Student: A helix-borne tryptophan, with greasy and charged neighbours, marks the site on this target, a DUF3303 domain-containing protein from TACK group archaea. The target sequence is: MPTYIYFVLYKLKELSPEEEERARNEWEKITEEWPPEVRLIGVYDHAWGTEYNGIMVLESESMDSFTRFWKWFRDKVRWYVPETRTIIATKR

The starting antibody Fv is: VH: QVQLVQSGAEVKKPGSSVKVSCKASGYNFIFRPMHWVRQAPGQGLEWIGVINPNTGETAYNQKFKGRATITADKSTSTAYMELSSLRSEDTAVYYCARQEPIPFFKFYYVDVWGQGTLVTVSS VL: QIQLTQSPSSLSASVGDRVTITCSASSSVEYIYWYQQKPGKAPKAWIYKTSRLESGVPSRFSGSGSGTDYTLTISSLQPEDFATYYCQQYSNGPFTFGGGTKVEIK

The predicted pose of the binder on its target:
């Protein structure tokens, strides 16, 4: 079975200090509930060559696992991550 | 409650090695890089290196490259730092410290420190 | 690698004094982070993102600066503020720390 790699280009809302604190607290809960089938490889600042602010890279062995994860994850972060674009590849 | 609990003090001879452990609890270990920092008596803080516990990827202060080895065991939520070819100037308190990275935000500092491990190198 | 130079290396001050310590970077950094350390204890995160106070840090502390020049200020020094303060950066590679500023009783 192939390993799928997801390059998630994202845009961020600018946050007040209060909103940053909310996002920090929410992230702690997100990491506690994070499904093991989807692995966070990294989050990288700047997506030079695009209109996006950064790139989140993830892996899974199943697109179904990623689809379930993404629905869950996006519901939690979309209030400050208003726009994403996902590029999907397979590992050779 | 987030805690980093380090192994106990060690007395070592020059030329030997030491391995310090740092057990993490109260958070998801693989989501936070772990740093190692030392402090010689009466001196400032000196960064040794960092590990991403999820991937095993490391980076080192060039001063310690070749002598320091940082590892992590996901199953026990424990990070390790081994320093070889010890000299008297390696006498210091060695700290592990958890990074506060939140994806999408620029928080590049350590927020929780272990209690420190005194390593004394003497003949 | 970016070097951080703290000034002064030590200072003596009385309770109630206004204290300012500086952290100068060898090249521009985005943010400076500050730690407080008391003797025999691990450092504590104190100020993040240059000017944001960690939870539990008294409002008499403030941080400011940009580019290469940053400060930590204590508006009215208290007995519990006698400690060593370190700055730290991460803009271009691994963490580096300043040499520390020890604040002592005059």
């Amino acid at each position: 079975m192939p390993t799928y790699i997801y390059f998630v280009l994202y845009k961020l809302k600018e946050l007040s200090p209060e909103e940053e604190e909310r996002a920090r607290n929410e992230w702690e809960k997100i990491t506690e509930e994070w499904p093991p089938e989807v692995r966070l490889i990294g989050v990288y600042d700047h997506a030079w060559g695009t209109e996006y602010n950064g790139i989140m890279v993830l892996e899974s062995e199943s697109m179904d696992s990623f689809t379930r994860f993404w629905k869950w994850f996006r519901d939690k972060v979309r209030w400050y991550v208003p726009e994403t674009r996902t590029i999907i590849a397979t590992k050779r | 409650q987030v805690q980093l609990v380090q192994s106990g003090a060690e007395v070592k001879k020059p030329g030997s090695s030491v391995k310090v452990s740092c057990k993490a609890s109260g958070y998801n270990f693989i989501f936070r890089p772990m740093h190692w920092v030392r402090q010689a008596p009466g001196q400032g803080l000196e960064w040794i290196g960092v590990i991403n516990p999820n991937t095993g990827e490391t980076a080192y202060n060039q001063k310690f490259k070749g002598r320091a080895t940082i590892t992590a065991d996901k199953s026990t939520s424990t990070a390790y730092m081994e320093l070889s070819s010890l000299r008297s100037e390696d006498t210091a308190v060695y700290y592990c410290a958890r990074q506060e990275p939140i994806p999408f935000f620029k928080f590049y500092y350590v927020d929780v420190w272990g209690q420190g491990t005194l390593v004394t190198v003497s003949s | 690698q970016i070097q951080l130079t703290q000034s002064p290396s030590s200072l003596s001050a009385s309770v109630g004094d206004r204290v300012t310590i500086t952290c100068s970077a060898s090249s521009s950094v985005e943010y400076i982070y500050w730690y407080q350390q008391k003797p025999g204890k691990a450092p504590k995160a104190w100020i993040y993102k240059t000017s944001r106070l960690e939870s539990g840090v008294p409002s008499r502390f403030s941080g400011s600066g940009s580019g290469t020049d940053y400060t930590l200020t204590i508006s009215s020094l208290q007995p519990e503020d006698f400690a060593t303060y370190y700055c730290q950066q991460y803009s271009n590679g691994p963490f580096t720390f300043g040499g520390g500023t020890k604040v002592e009783i005059k």

Tutor: Every structure and effect here is judged by computer prediction, with nothing measured in a lab. Numbering runs sequentially along each chain. Binder residues carry VH or VL, and all others are the target's.

Student: VH Ile102, in CDR-H3, rests against the target's Arg24. Does mutating VH isoleucine 102 to leucine hurt or help binding?

Tutor: Neither, by prediction, so the starting design remains the current lead. The leucine only grazes Trp27, which suggests that the old contact with Arg24 contributes little.

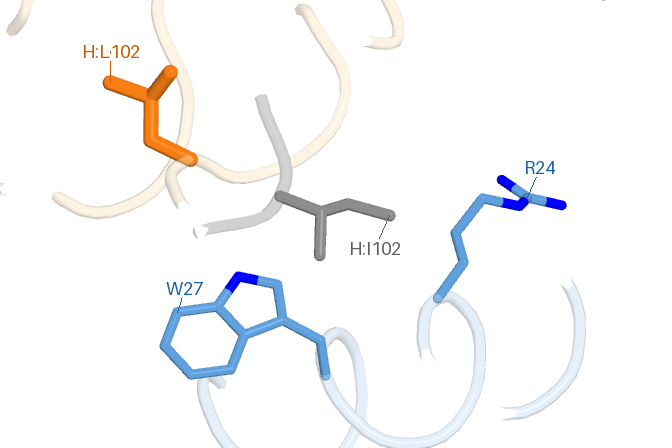
VH isoleucine 102 to leucine, with the old side chain gray, the new one orange, and target Arg24 and Trp27 blue. In every panel, a dashed line is a polar contact in that particular model; the text follows the consensus of the predictions, so the two can differ.

Student: VH Glu100 forms a salt bridge with Arg24 and lies near the like-charged Glu28. Does VH glutamate 100 to proline compromise recognition?

Tutor: No, predicted recognition improves, and this becomes the current lead. The proline hardly reaches Arg24, but neighbouring VH Pro101 now settles against Glu28 and Thr31. Relieving the repulsion, and perhaps stiffening the loop, probably outweighs the lost bridge.

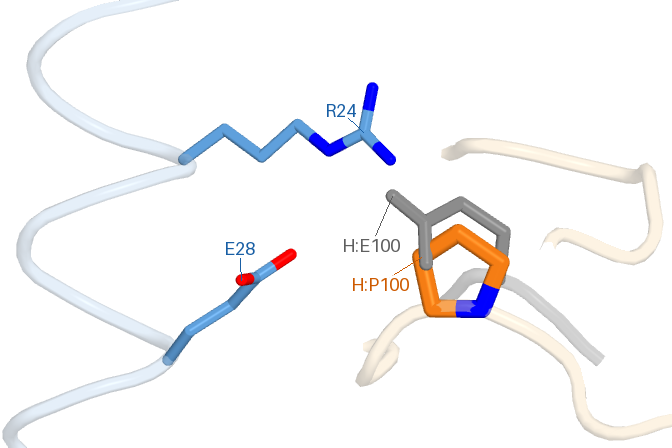
VH glutamate 100 to proline, beside target Arg24 and Glu28.

Student: VH Arg32 pairs with Glu28, while VL Arg52 touches Pro17 and pairs with Glu20. Does a mutant with VH arginine 32 to glutamine and VL arginine 52 to lysine hold on more tightly?

Tutor: Seemingly not; its modelled grip loosens, and neither mutation is kept. The lysine retains the Glu20 bridge but leaves Pro17. The neutral glutamine merely brushes Glu28, which pairs with VH Arg98 instead. Either mutation could be responsible.

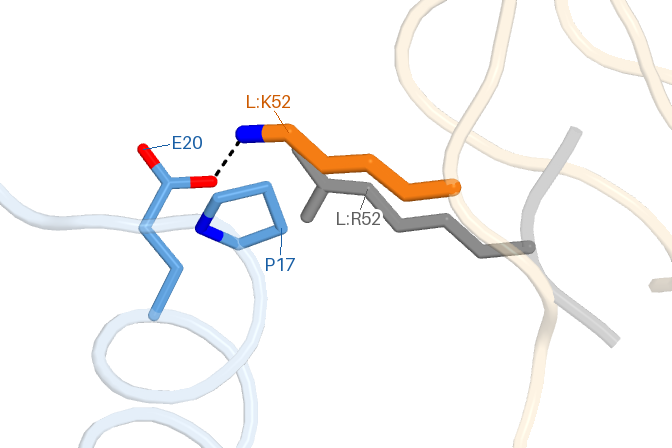
VL arginine 52 to lysine, beside target Pro17 and Glu20.

Student: VH Phe31, in CDR-H1, lies against Thr31, Trp34 and Leu40. Is VH phenylalanine 31 to asparagine an improvement over the current lead?

Tutor: No, it's a large predicted step backward. The asparagine scarcely meets Thr31 and Trp34, and VH Asn28 loses its hydrogen bonds to Thr31 and Glu32. A small polar side chain presumably cannot cover this hydrophobic patch.

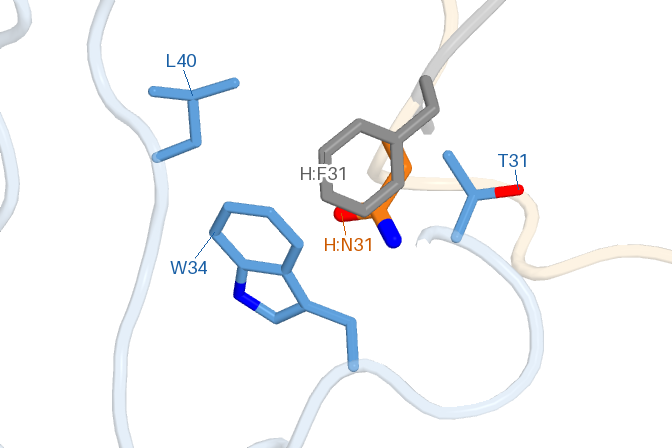
VH phenylalanine 31 to asparagine, with target Thr31, Trp34 and Leu40.

Student: VH Thr55, in CDR-H2, grazes Ile41, and VH Phe107, in CDR-H3, leans on Arg24. How would you characterise VH threonine 55 to asparagine with VH phenylalanine 107 to tyrosine?

Tutor: Favourable: computed binding improves, and both join the current lead. The asparagine makes no lasting contact, while the tyrosine stays against Arg24. Nearby, VH Phe104 trades Phe73 for Val43. These contacts don't clearly explain the gain or assign it to either mutation.

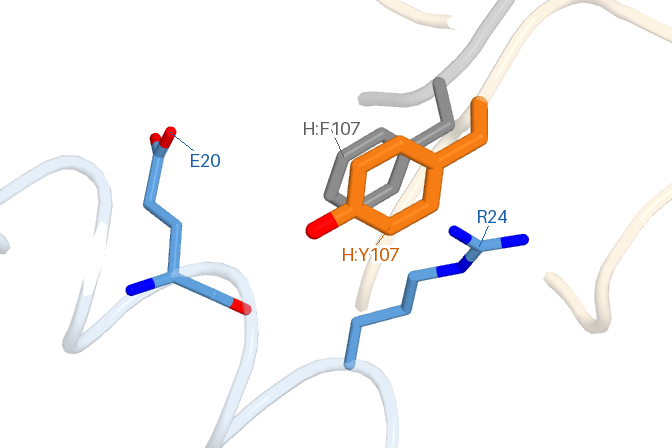
VH phenylalanine 107 to tyrosine, near target Glu20 and Arg24.

Student: VH Phe104 sits in a pocket of Tyr10, Leu12, Trp27, Val43, Met56, Tyr80 and Val81. Could you help me understand how VH phenylalanine 104 to tyrosine affects recognition?

Tutor: Predicted recognition suffers badly, so phenylalanine stays. The tyrosine keeps only Tyr10, Leu12 and Tyr80. Its hydroxyl is probably costly to bury in so greasy a pocket and keeps the ring from seating fully.

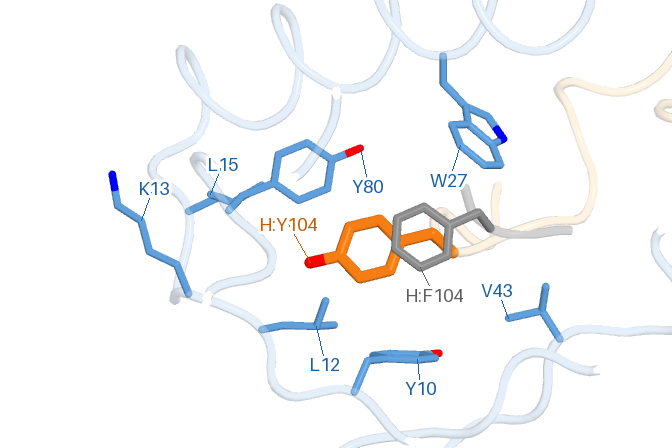
VH phenylalanine 104 to tyrosine, among target residues including Tyr10, Leu12, Trp27 and Tyr80.

Student: VH Pro101 touches Trp27, Glu28 and Thr31, with a backbone hydrogen bond to Trp27. Does VH proline 101 to leucine hurt or help?

Tutor: It hurts predicted binding and is dropped. The leucine only skims Trp27, and the hydrogen bond disappears. Proline's rigid ring likely holds this stretch of loop against the target helix.

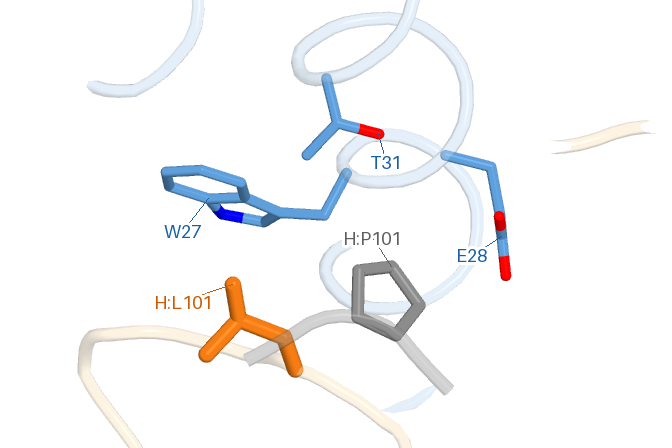
VH proline 101 to leucine, beside target Trp27, Glu28 and Thr31.

Student: VH Tyr109 hydrogen-bonds to Arg24. Does VH tyrosine 109 to aspartate compromise recognition?

Tutor: Yes, modelled recognition is compromised, so tyrosine stays. An acid might seem a natural partner for arginine, but the aspartate finds no steady hold on the target. It is probably too short to reach.

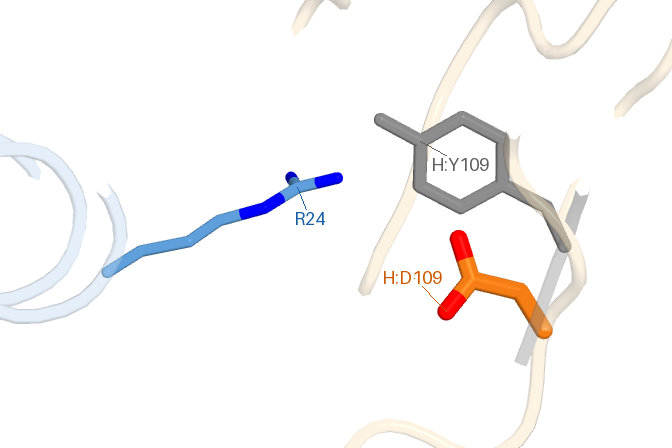
VH tyrosine 109 to aspartate, with target Arg24.

Student: VH Arg32 bridges to Glu28, and VH Phe104 fills the hydrophobic pocket. Does VH arginine 32 to tyrosine with VH phenylalanine 104 to lysine give a tighter hold?

Tutor: Seemingly not; the predicted grip loosens, and the current lead stands. The tyrosine just brushes Glu28 and Thr31, and the lysine touches only Leu12. Losing a salt bridge and offering a charge to a greasy pocket are both plausible costs, though they can't be separated here.

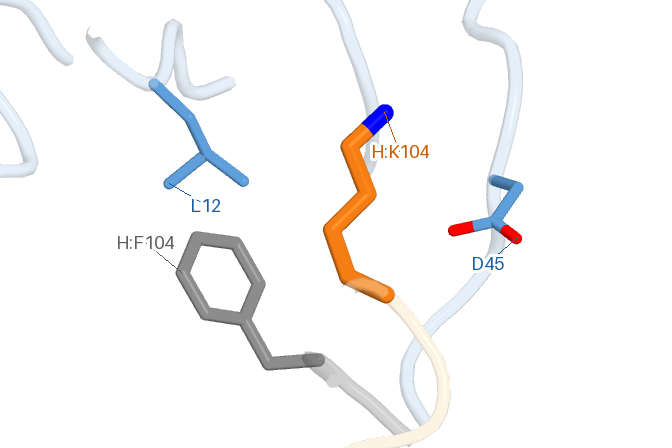
VH phenylalanine 104 to lysine, with target Leu12 and Asp45 and the old binder overlaid on the new pose.

Student: VH Phe31 now touches Trp27 as well as Thr31, Trp34 and Leu40, next to VH Arg32's bridge to Glu28. Is VH phenylalanine 31 to tyrosine with VH arginine 32 to lysine an improvement?

Tutor: No, predicted binding falls a long way, and both are discarded. The lysine keeps the bridge. The tyrosine stays on Thr31 and hydrogen-bonds to Trp34, but leaves Trp27 and Leu40. As with asparagine, polarity may suit this patch poorly, although the lysine could share the blame.

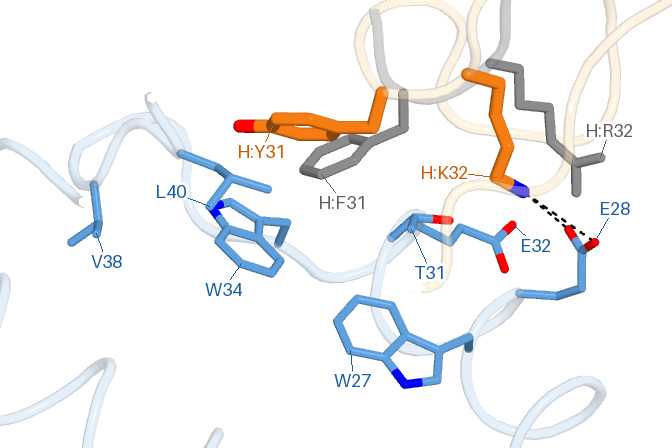
VH phenylalanine 31 to tyrosine and VH arginine 32 to lysine, with target residues including Trp27, Glu28, Trp34 and Leu40.

Student: VL Tyr48, in the framework, lies against Arg24 and hydrogen-bonds to it. What is the effect of VL tyrosine 48 to phenylalanine?

Tutor: Neutral: expected binding is about the same, and the current lead is unchanged. The ring still meets Arg24, so the hydroxyl seems dispensable. VL Arg52 also loses its bridge to Glu20 at no evident net cost.

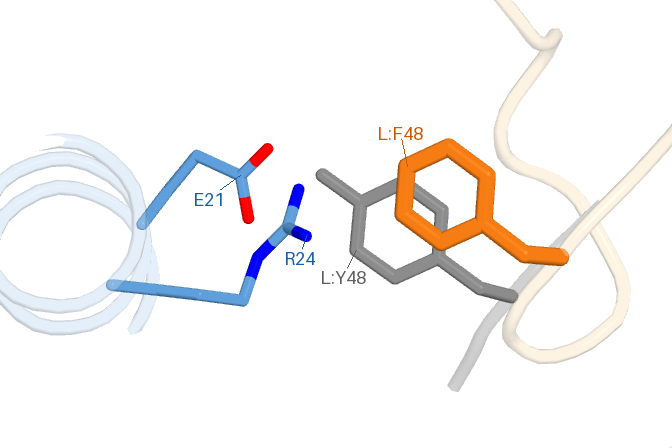
VL tyrosine 48 to phenylalanine, near target Glu21 and Arg24.

Student: VH Pro103 contacts the strand residues Leu40 and Val43. I wonder what VH proline 103 to alanine does to recognition.

Tutor: Predicted recognition improves, making this mutant the current lead. The alanine sits against Trp27, VH Ile102 gains a backbone hydrogen bond to Trp27 and contact with Val43, and VH Phe104 regains Phe73. Some other Trp27 contacts go, including VH Pro101's hydrogen bond. Removing this proline's constraint may let the loop settle into a better fit.

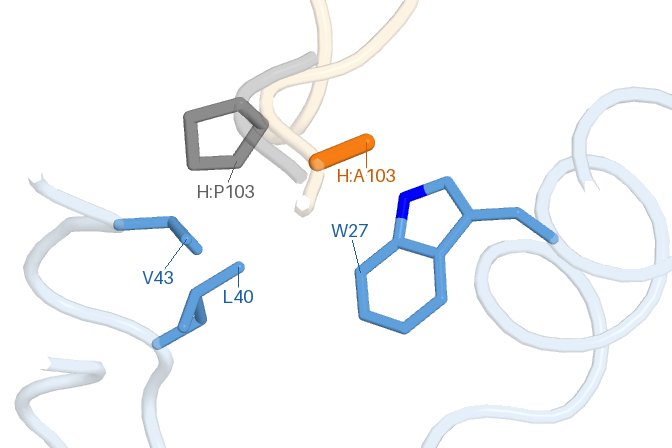
VH proline 103 to alanine, with target Trp27, Leu40 and Val43.

Student: VH Asn28 hydrogen-bonds to Thr31 and Glu32, and VH Ala103 touches Trp27. Does VH asparagine 28 to lysine with VH alanine 103 to methionine hurt or help?

Tutor: It hurts computed binding, so neither is kept. The lysine touches Glu32 without those hydrogen bonds, while the methionine spans Arg24 and Trp27. The lost bonds or the added bulk could be at fault.

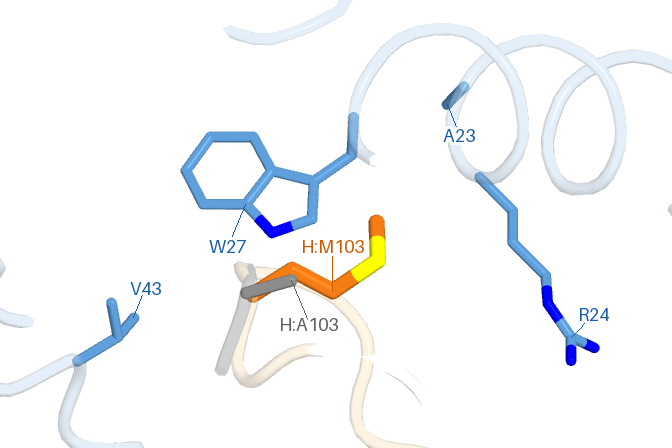
VH alanine 103 to methionine, among target Ala23, Arg24, Trp27 and Val43.

Student: In the current lead, VH Tyr107 leans on Arg24 and also hydrogen-bonds to Glu20. Does VH tyrosine 107 to tryptophan compromise recognition?

Tutor: Yes, recognition is predicted to weaken, so tyrosine stays. The tryptophan keeps Arg24 but loses the Glu20 bond, and VH Tyr109 no longer rests against Arg24. The missing hydroxyl and larger ring may cost more than a new bridge from VL Glu54 to Arg24 repays.

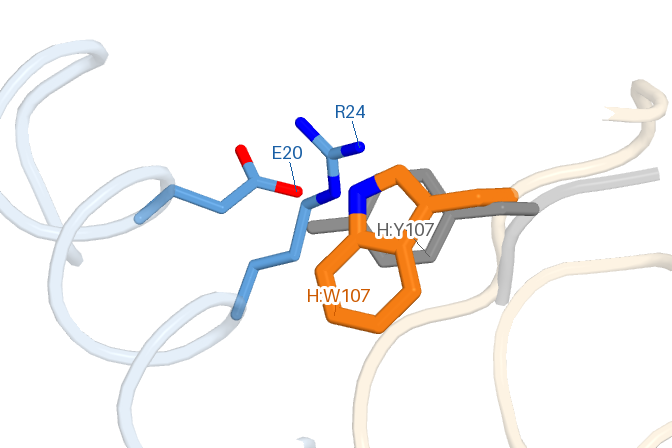
VH tyrosine 107 to tryptophan, beside target Glu20 and Arg24.

Student: VH Phe105 touches Leu12, Leu15, Glu20 and Tyr80. Does VH phenylalanine 105 to leucine tighten the hold?

Tutor: Seemingly not; the modelled grip stays similar, and the mutation isn't carried forward. The leucine keeps just Leu15 and Glu20, so a smaller hydrophobic side chain appears sufficient here.

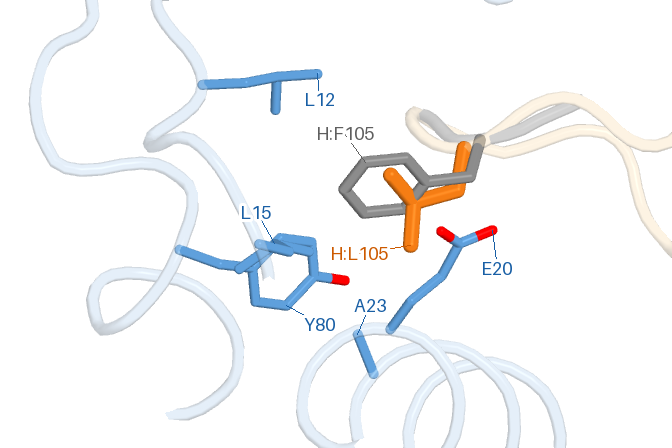
VH phenylalanine 105 to leucine, with target Leu12, Leu15, Glu20, Ala23 and Tyr80.

Student: Which design comes out best overall?

Tutor: The one whose VH carries threonine 55 to asparagine, glutamate 100 to proline, proline 103 to alanine and phenylalanine 107 to tyrosine. Its interface is confidently modelled, and its predicted binding is far better than the start's. Its sequence is: VH: QVQLVQSGAEVKKPGSSVKVSCKASGYNFIFRPMHWVRQAPGQGLEWIGVINPNNGETAYNQKFKGRATITADKSTSTAYMELSSLRSEDTAVYYCARQPPIAFFKYYYVDVWGQGTLVTVSS VL: QIQLTQSPSSLSASVGDRVTITCSASSSVEYIYWYQQKPGKAPKAWIYKTSRLESGVPSRFSGSGSGTDYTLTISSLQPEDFATYYCQQYSNGPFTFGGGTKVEIK

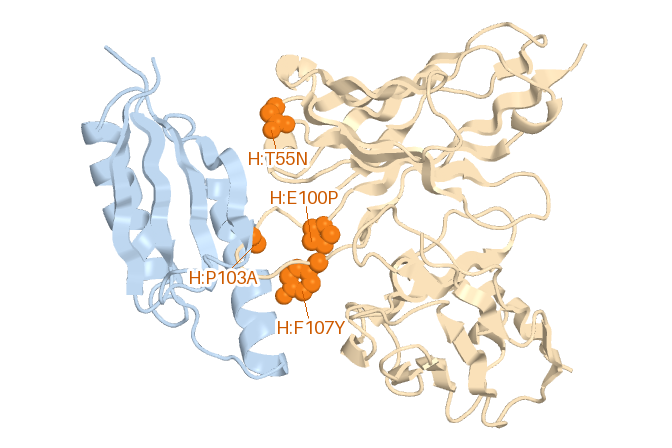
The whole final complex, with the target pale blue, the binder pale orange and side chains that differ from the start as orange spheres.

Student: So what does this target want from a binder?

Tutor: The predictions favour nonpolar aromatic anchors: VH Phe104 in the pocket beside Trp27, and VH Phe31 on the Trp34 and Leu40 patch. Every mutant that makes either more polar fares worse, even with tyrosine. In CDR-H3, they favour proline at VH 100 and 101, a small alanine at VH 103, and tyrosines at VH 107 and 109 against Arg24.

Around that core, the best design pairs bases with target acids: VH Arg32 with Glu28, VH Lys106 with Asp45, and VL Lys49 and VL Arg52 with Glu20. VH Asn28 and VH Asn54 hydrogen-bond to the target's backbone, though none of these polar residues is tested alone. Conservative swaps look tolerable at VH 102, VH 105 and VL 48 in the designs where they appear. The predictions argue against acids at VH 100 or 109, leucine at VH 101, tryptophan at VH 107 and, above all, polar groups on either anchor.